Side-chain replacements in a minibinder against a putative Se/S carrier protein

The target is the putative Se/S carrier protein-like domain-containing protein from Bacillota.

Target sequence: MDKNLAREKKKRLIITFETTTAPLKLDIKGKACGIPGRTIPLPSVISAGCGLAWRAELSDKECLIAFMKEHDIRWEAMYEIEMR

Starting binder sequence: MVRRFRVRFRGRTFRALLRPASDGAAILSLYDLDDTDDDAPAGFFVFYWENGVLRVLFGDEYGDAVPVNSFDDFSYEELPQ

Folding the sequences together gives this model.
Amino acid sequence: MDKNLAREKKKRLIITFETTTAPLKLDIKGKACGIPGRTIPLPSVISAGCGLAWRAELSDKECLIAFMKEHDIRWEAMYEIEMR
Amino acid sequence: MVRRFRVRFRGRTFRALLRPASDGAAILSLYDLDDTDDDAPAGFFVFYWENGVLRVLFGDEYGDAVPVNSFDDFSYEELPQ
């Protein structure tokens, strides 16, 4: 972890899921395909879903929807949340 | 229920929070000792069950989540609530 590389706090796309395995499946398949975003622990402001979420940029939304549909990855909901 | 730990991992010491997930998994989030933003962990472990087998992944803000094969450089102490 590099303390000189602080991430800017801004509005981000957060995708939630009903299972822990769904975001892990997205991570594994996405790594192979270079999709944007990454798995994070569920932000504290969100009370729904399991304990993992996907964090990406707002502009990534359509790309991620297309990828998840192609790979039969079901998501619960999407949020715009200000976070690092 | 969130449980608090001090964790030593890969030569560094972290503040850590362990949270159960609704599907029986658990997430251990690691933070730098002076970081108070609980939604911005430096890294995290996912403990989950797959076909009756416990699996463990580790992810951080720079890399994808990867399987953990060894805990040789991992130690922990649970803190009082």
């Amino acid at each position: 972890m590099d303390k000189n590389l602080a991430r800017e706090k801004k509005k981000r796309l957060i995708i939630t899921f009903e299972t822990t395995t769904a975001p892990l499946k997205l991570d594994i398949k996405g790594k192979a395909c270079g999709i944007p975003g990454r798995t994070i622990p569920l932000p504290s402001v969100i009370s729904a879903g399991c304990g993992l979420a996907w964090r990406a940029e707002l502009s990534d939304k359509e790309c991620l929807i297309a990828f998840m549909k192609e790979h039969d990855i079901r998501w619960e909901a999407m949020y715009e949340i200000e976070m690092r | 229920m969130v449980r608090r730990f001090r964790v030593r991992f890969r030569g560094r010491t972290f503040r850590a929070l362990l949270r159960p997930a609704s599907d029986g998994a658990a997430i251990l989030s690691l933070y730098d000792l002076d970081d108070t933003d609980d939604d911005a962990p430096a890294g995290f472990f996912v403990f989950y069950w797959e076909n009756g087998v416990l699996r463990v992944l580790f992810g951080d803000e720079y890399g994808d989540a990867v399987p953990v094969n060894s805990f040789d450089d991992f130690s922990y102490e649970e803190l009082p609530q």

All structures and effects on binding described here are computed, and none has been measured.

The first variant combines D32M and V66D, at binder loop positions that make no lasting contact with the target. The pair is predicted to be neutral, and the starting design is retained. Neither new side chain engages the target, which probably explains the result, although binder S22 gains a backbone hydrogen bond with target C50.

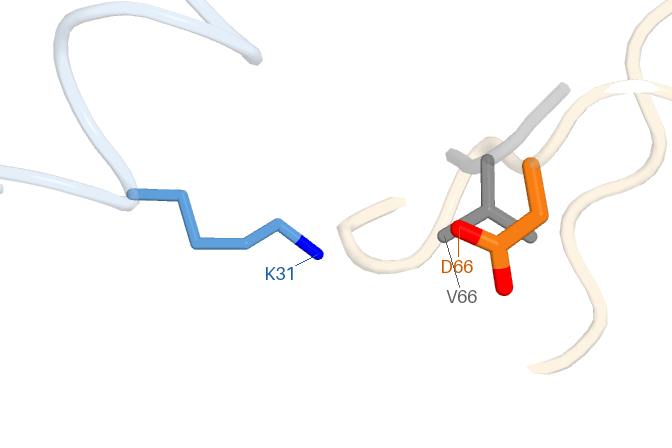
Binder V66D near target K31, with the old side chain in gray, the new one in orange and the target in blue. In every panel, a dashed line is a polar contact in that particular model; the discussion ignores those that don't recur across predictions.

D37V and D60G replace two binder loop aspartates: D37 has no stable partner, while D60 hydrogen-bonds through its backbone to target R38. This variant scores below the starting design. G60 keeps that bond and V37 grazes target R84, but binder D39 loses its hold on target P43 and S44, a plausible source of the decline.

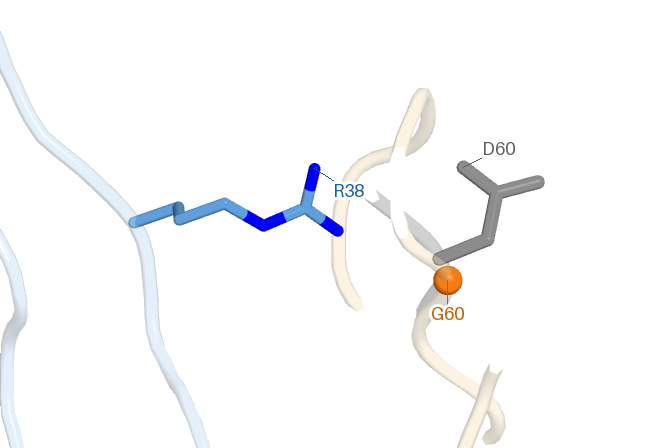
Binder D60G beside target R38.

A65L enlarges a binder loop residue that only brushes target D27. The replacement is predicted to be strongly advantageous and is carried forward. L65 rests against target T39, and binder S22 gains a hydrogen bond to the backbone of target G49. Leucine probably buries surface that alanine is too short to reach.

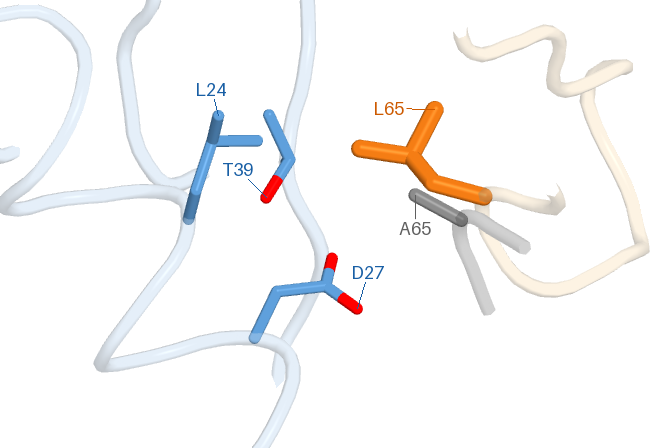
Binder A65L with target L24, D27 and T39.

S22Q alters the binder's strand 2 serine that bonds to target G49, and D37K reverses the charge of an unengaged loop residue. Together they are predicted to be deleterious. Q22 merely skims G49, K37 finds no partner, and binder D39 again separates from target P43 and S44. Both variants lacking D37 share that loss, suggesting that it helps position the loop, though neither isolates it.

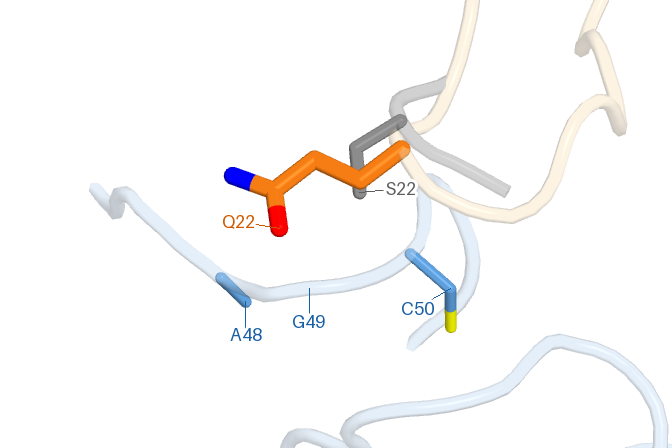
Binder S22Q with target A48, G49 and C50.

In the next variant, D35E lengthens a binder loop residue salt-bridged to target K3, and F44R replaces the strand 4 ring lying against target T39, I40, P41 and L52. It scores far below the best design so far. R44 hydrogen-bonds to T39, but the ring's packing and the salt bridge are gone, as are hydrogen bonds from binder S22 and D60. Polar bonds probably compensate poorly for uncovering a largely nonpolar patch, although D35E may contribute.

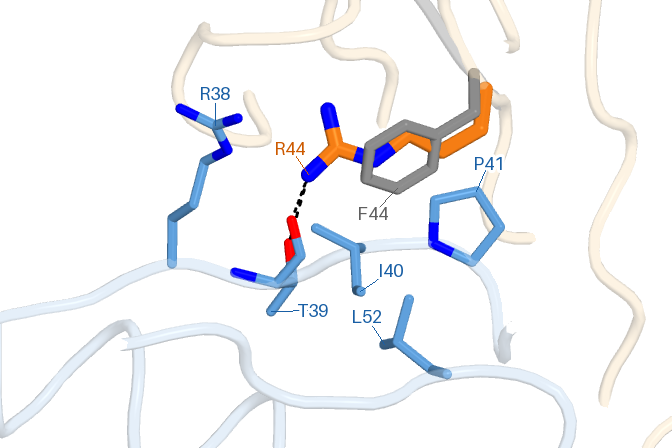
Binder F44R with target T39, I40, P41 and L52.

I27S and Y48L change binder strands 3 and 4, where I27 contacts target P41, G51 and L52, and Y48 contacts target L24. The combination is predicted to be severely damaging. L48 still reaches L24 and adds target T20, whereas S27 keeps only a marginal contact with target P41. Lost hydrophobic packing at position 27 is the likelier cause, but the effects are not separated.

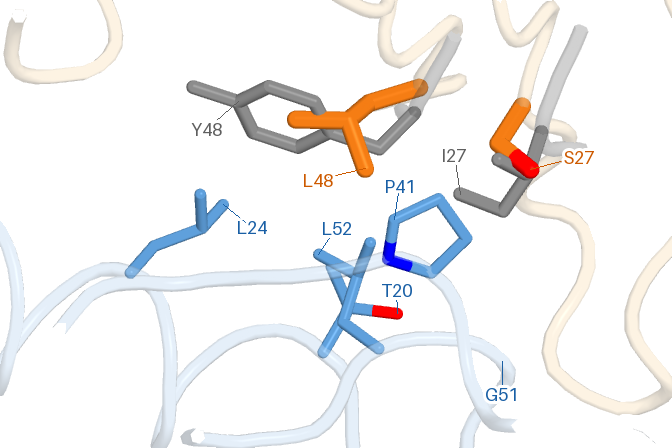
Binder I27S and Y48L with target T20, L24, P41, G51 and L52.

D39I is paired with A42S. In the binder, loop residue D39 sits against target P43 and S44, hydrogen-bonding to the serine's side chain and backbone, while A42 on strand 4 lightly touches target K3. The variant scores below the best design so far. I39 only grazes target R84, and S42 has no persistent contact. An isoleucine side chain cannot accept hydrogen bonds, which may account for the loss.

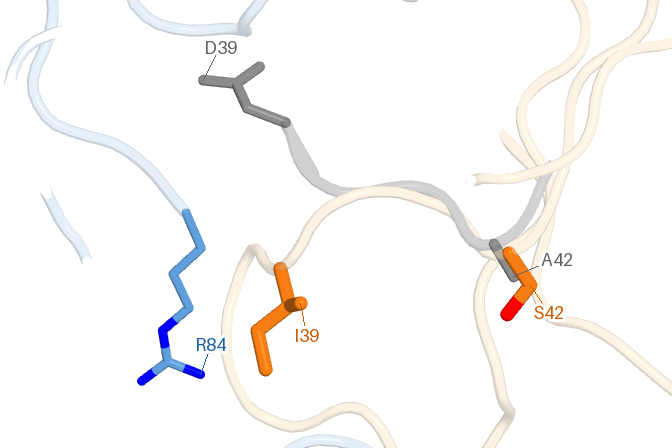
Binder D39I and A42S near target R84, with the old binder superimposed on the new pose.

S22A removes the binder hydroxyl at the position bonded to target G49, and D64G removes a loop side chain salt-bridged to target K31. The pair is predicted to be beneficial, and both join A65L. A22 nestles against target C50 with a backbone-to-backbone hydrogen bond, while G64 hardly contacts target D27 and K31. The binder's L65 backbone now bonds to target D27, and its D35 forms a salt bridge with target R84. Smaller residues may allow a closer fit, though neither can be credited alone.

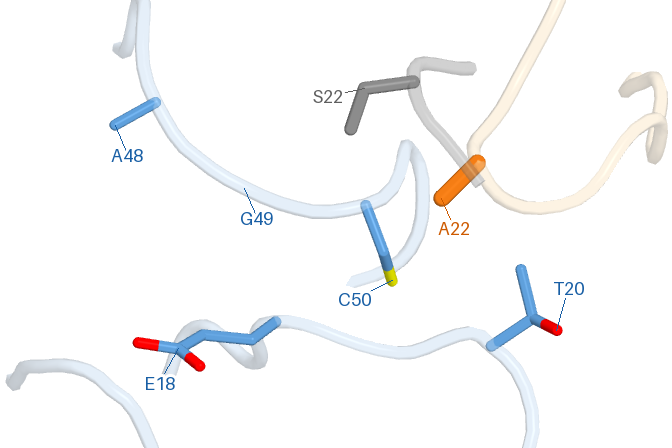
Binder S22A with target E18, T20, A48, G49 and C50.

F44I substitutes a branched aliphatic side chain for the binder ring covering target T39, I40 and P41. It is predicted to be tolerated, with no clear gain, so F44 stays. I44 retains the T39 and P41 contacts, and neighboring packing rearranges. The position appears to need nonpolar bulk more than aromaticity.

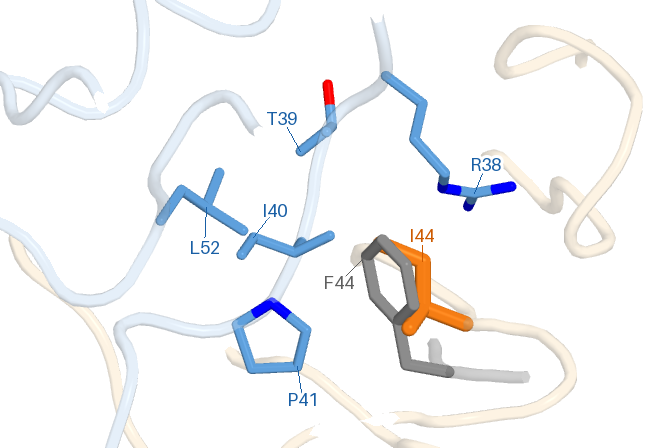
Binder F44I with target T39, I40, P41 and L52.

L65Y replaces the binder leucine that lies against target D27 and T39 and bonds to D27 through its backbone. The result scores far below the best design so far. Y65 adds contact with target L24 and a hydrogen bond to T39, but the backbone bond disappears and binder A22 leaves target C50. The larger ring may displace the binder, spoiling more than it adds.

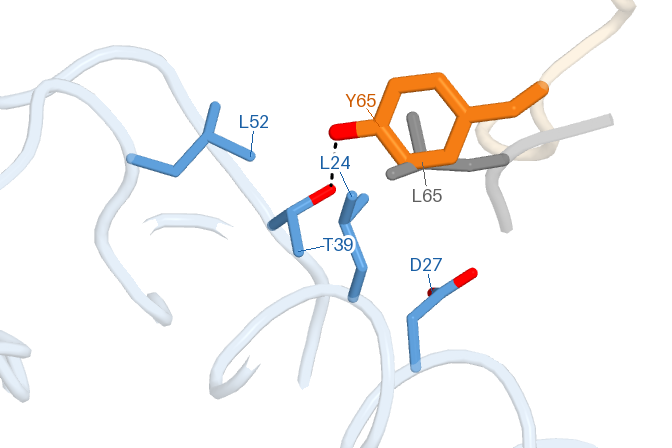
Binder L65Y with target L24, D27, T39 and L52.

On binder strand 5, G59K adds a long cationic side chain where glycine just reaches target R38. This replacement is predicted to be damaging. K59 presses against target R38 and T39, with its charge near target K31 and R38, and binder A22 loses target C50. Repulsion and crowding are both plausible causes.

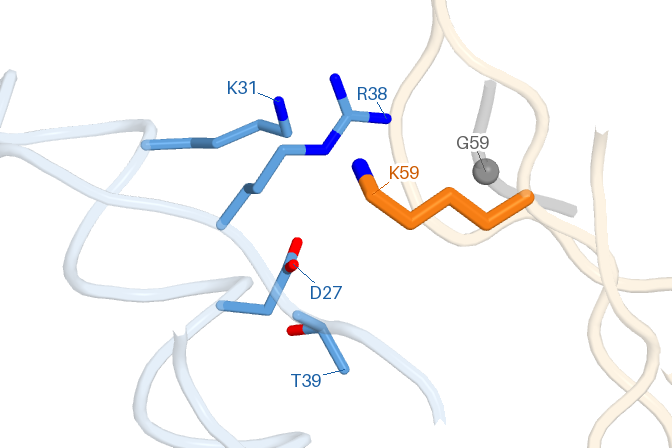
Binder G59K with target D27, K31, R38 and T39.

F44Q and G64W change the binder ring over target T39, I40 and P41 and the glycine that skims target D27 and K31. The variant scores below the best design so far. Q44 hydrogen-bonds to T39 and touches I40, and W64 spreads over target D27, G30, K31, I35 and W54. However, binder positions 44 and 27 both stop covering target P41. As with arginine, a polar residue at 44 seems unsuitable, though W64 may share responsibility.

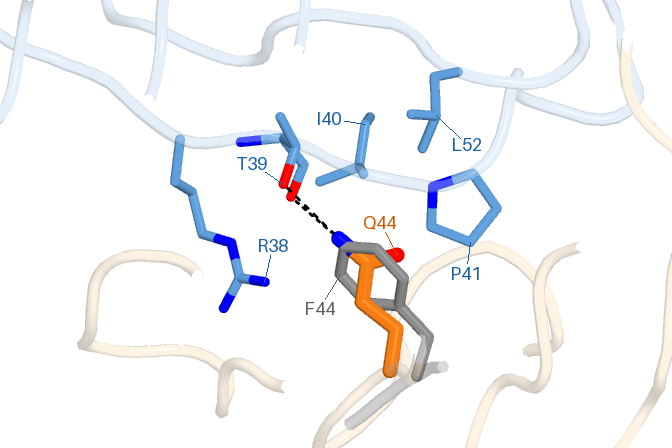
Binder F44Q with target T39, I40, P41 and L52.

L57R and G59A both lie on binder strand 5, where L57 contacts target L24 and G59 brushes target R38. This variant scores above the best design so far, and both replacements are kept. R57 lies against target I28, A59 still only brushes R38, and the backbone of binder G63 gains a hydrogen bond to R38. Arginine's long aliphatic stem may suit the target helix, and alanine may steady the strand, but their shares are unknown.

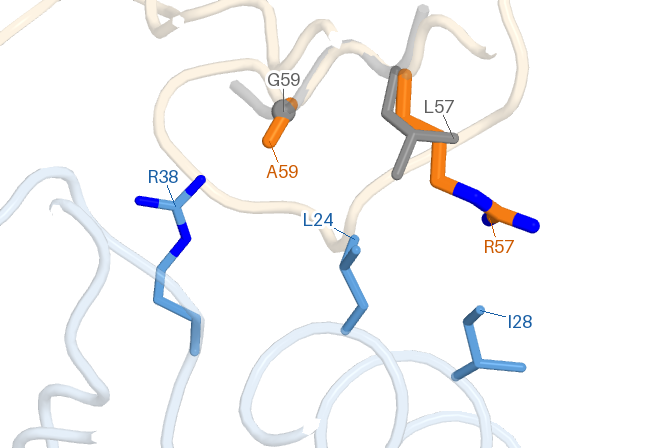
Binder L57R and G59A with target L24, I28 and R38.

A21L enlarges a binder strand 2 residue in slight contact with target T20, C50 and G51. It is predicted to be deleterious. Leucine engages them no more firmly, while binder A22 loses C50 and binder D23 loses its bond to the T20 backbone. The added bulk probably shifts these neighbors out of place.

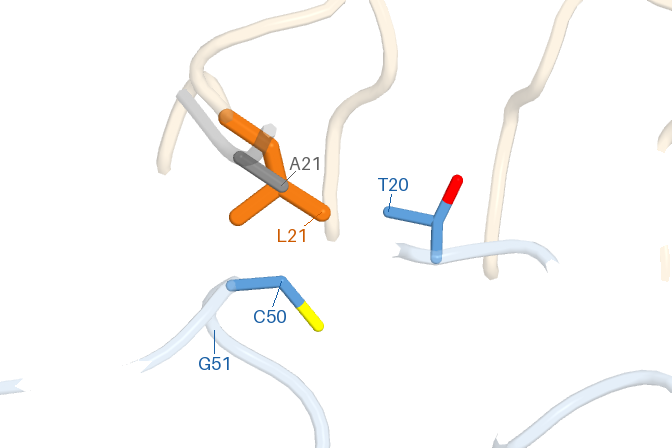
Binder A21L with target T20, C50 and G51.

A22L and D39I together alter the binder residues that hold target C50 and target P43 and S44, respectively. The pair is predicted to be strongly deleterious. L22 moves to target G49 and gives up the C50 backbone bond, while I39 again only skims target R84. Losing two anchoring points at once probably explains the size of the drop.

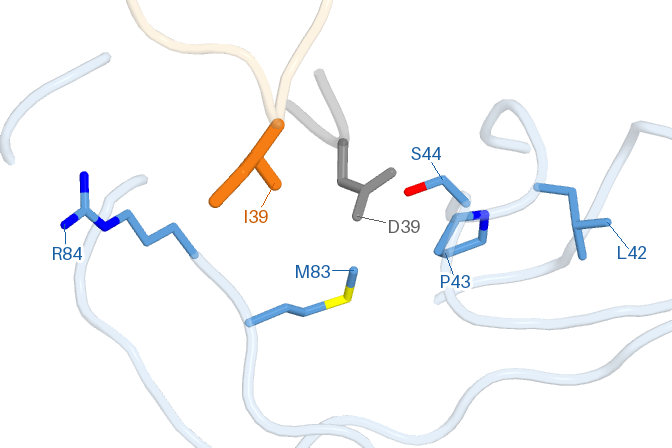
Binder D39I with target L42, P43, S44, M83 and R84.

D23M replaces a binder loop aspartate hydrogen-bonded to the side chain and backbone of target T20. The change is predicted to be neutral and is not adopted. M23 forfeits both bonds and leans on target T19 instead, so the new packing may roughly offset them.

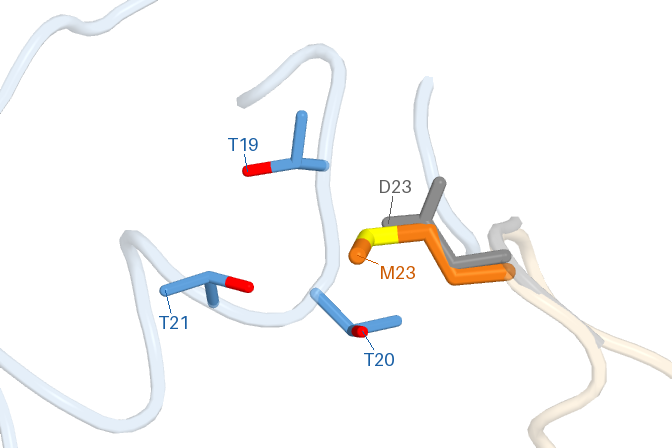
Binder D23M with target T19, T20 and T21.

R57V and A59Q return to binder strand 5, where R57 contacts target I28 and A59 lightly touches target R38. The variant scores below the best design so far. V57 has no stable contact, and although Q59 bonds to the backbone of target T39, binder G63 and D23 lose bonds to target R38 and T20, respectively. Insufficient reach at 57, excess bulk at 59, or both could be responsible.

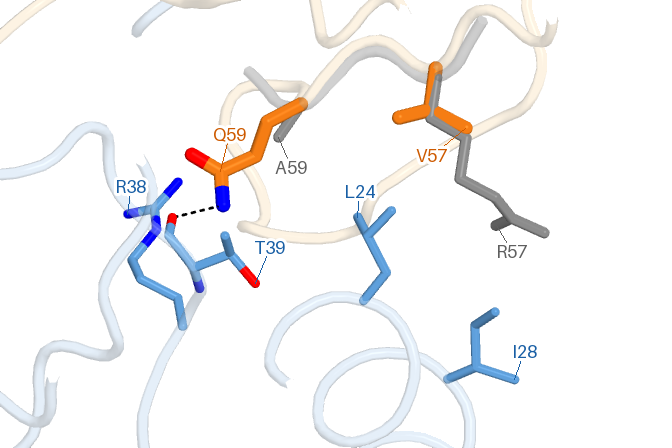
Binder R57V and A59Q with target L24, I28, R38 and T39.

I27L reshapes the binder side chain on target P41, G51 and L52, and E61V removes a loop glutamate salt-bridged to target R7. The combination is predicted to be damaging. L27 loses G51, while V61 keeps the backbone bond to target R38 but trades the salt bridge for contact with target N4. New contacts between target M1 and binder R12, F14 and F58 apparently do not make up for these losses.

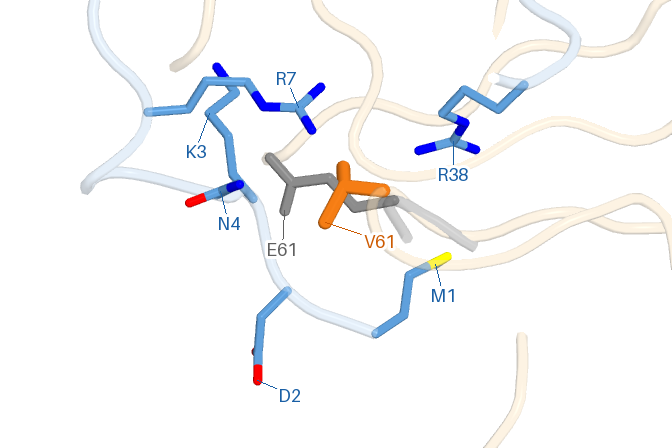
Binder E61V with target M1, N4, R7 and R38.

The best design overall is the variant that introduces L57R and G59A, which also carries S22A, D64G and A65L. It scores far above the starting design, and its interface is predicted with confidence.

Final binder sequence: MVRRFRVRFRGRTFRALLRPAADGAAILSLYDLDDTDDDAPAGFFVFYWENGVLRVRFADEYGGLVPVNSFDDFSYEELPQ

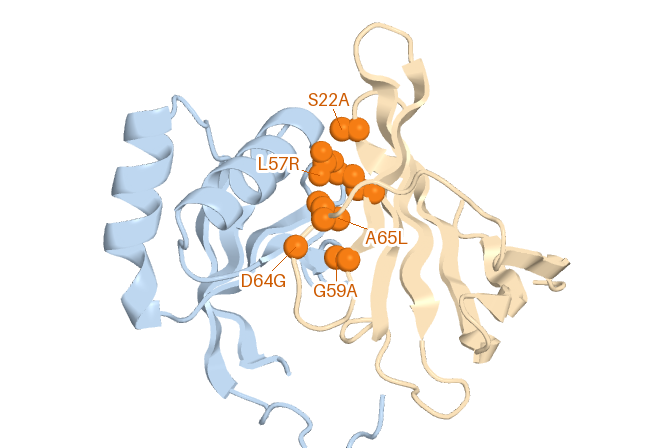
The final complex, with the target in pale blue, the binder in pale orange and side chains that differ from the start as orange spheres.

The predictions favor a binder with a nonpolar center over target T39, I40, P41, G51 and L52. Isoleucine suits binder position 27, and phenylalanine or isoleucine suits 44, with V46 and Y48 extending the packing to target L52 and L24. Leucine at 65 gives the only large gain traceable to a single replacement, with both alanine and tyrosine scoring far below it.

Around this center, the favored designs keep small residues at binder positions 21, 22, 59 and 64, and an arginine at 57 that reaches target I28, although the evidence for 22, 57 and 64 comes from paired replacements. They also retain acidic binder residues facing polar partners: D39 at target S44, D35 at target K3 and R84, and E61 at target R7. The binder backbone at 60, 61 and 63 holds target R38. Positions 23, 32 and 66 appear more permissive.

The predictions argue against polar side chains at binder positions 27 and 44, bulk at 21 and 22, lysine at 59 beside the basic target residues K31 and R38, and loop changes that detach D39. Added contacts are not enough in themselves, since several variants gain them while disturbing existing ones and score lower.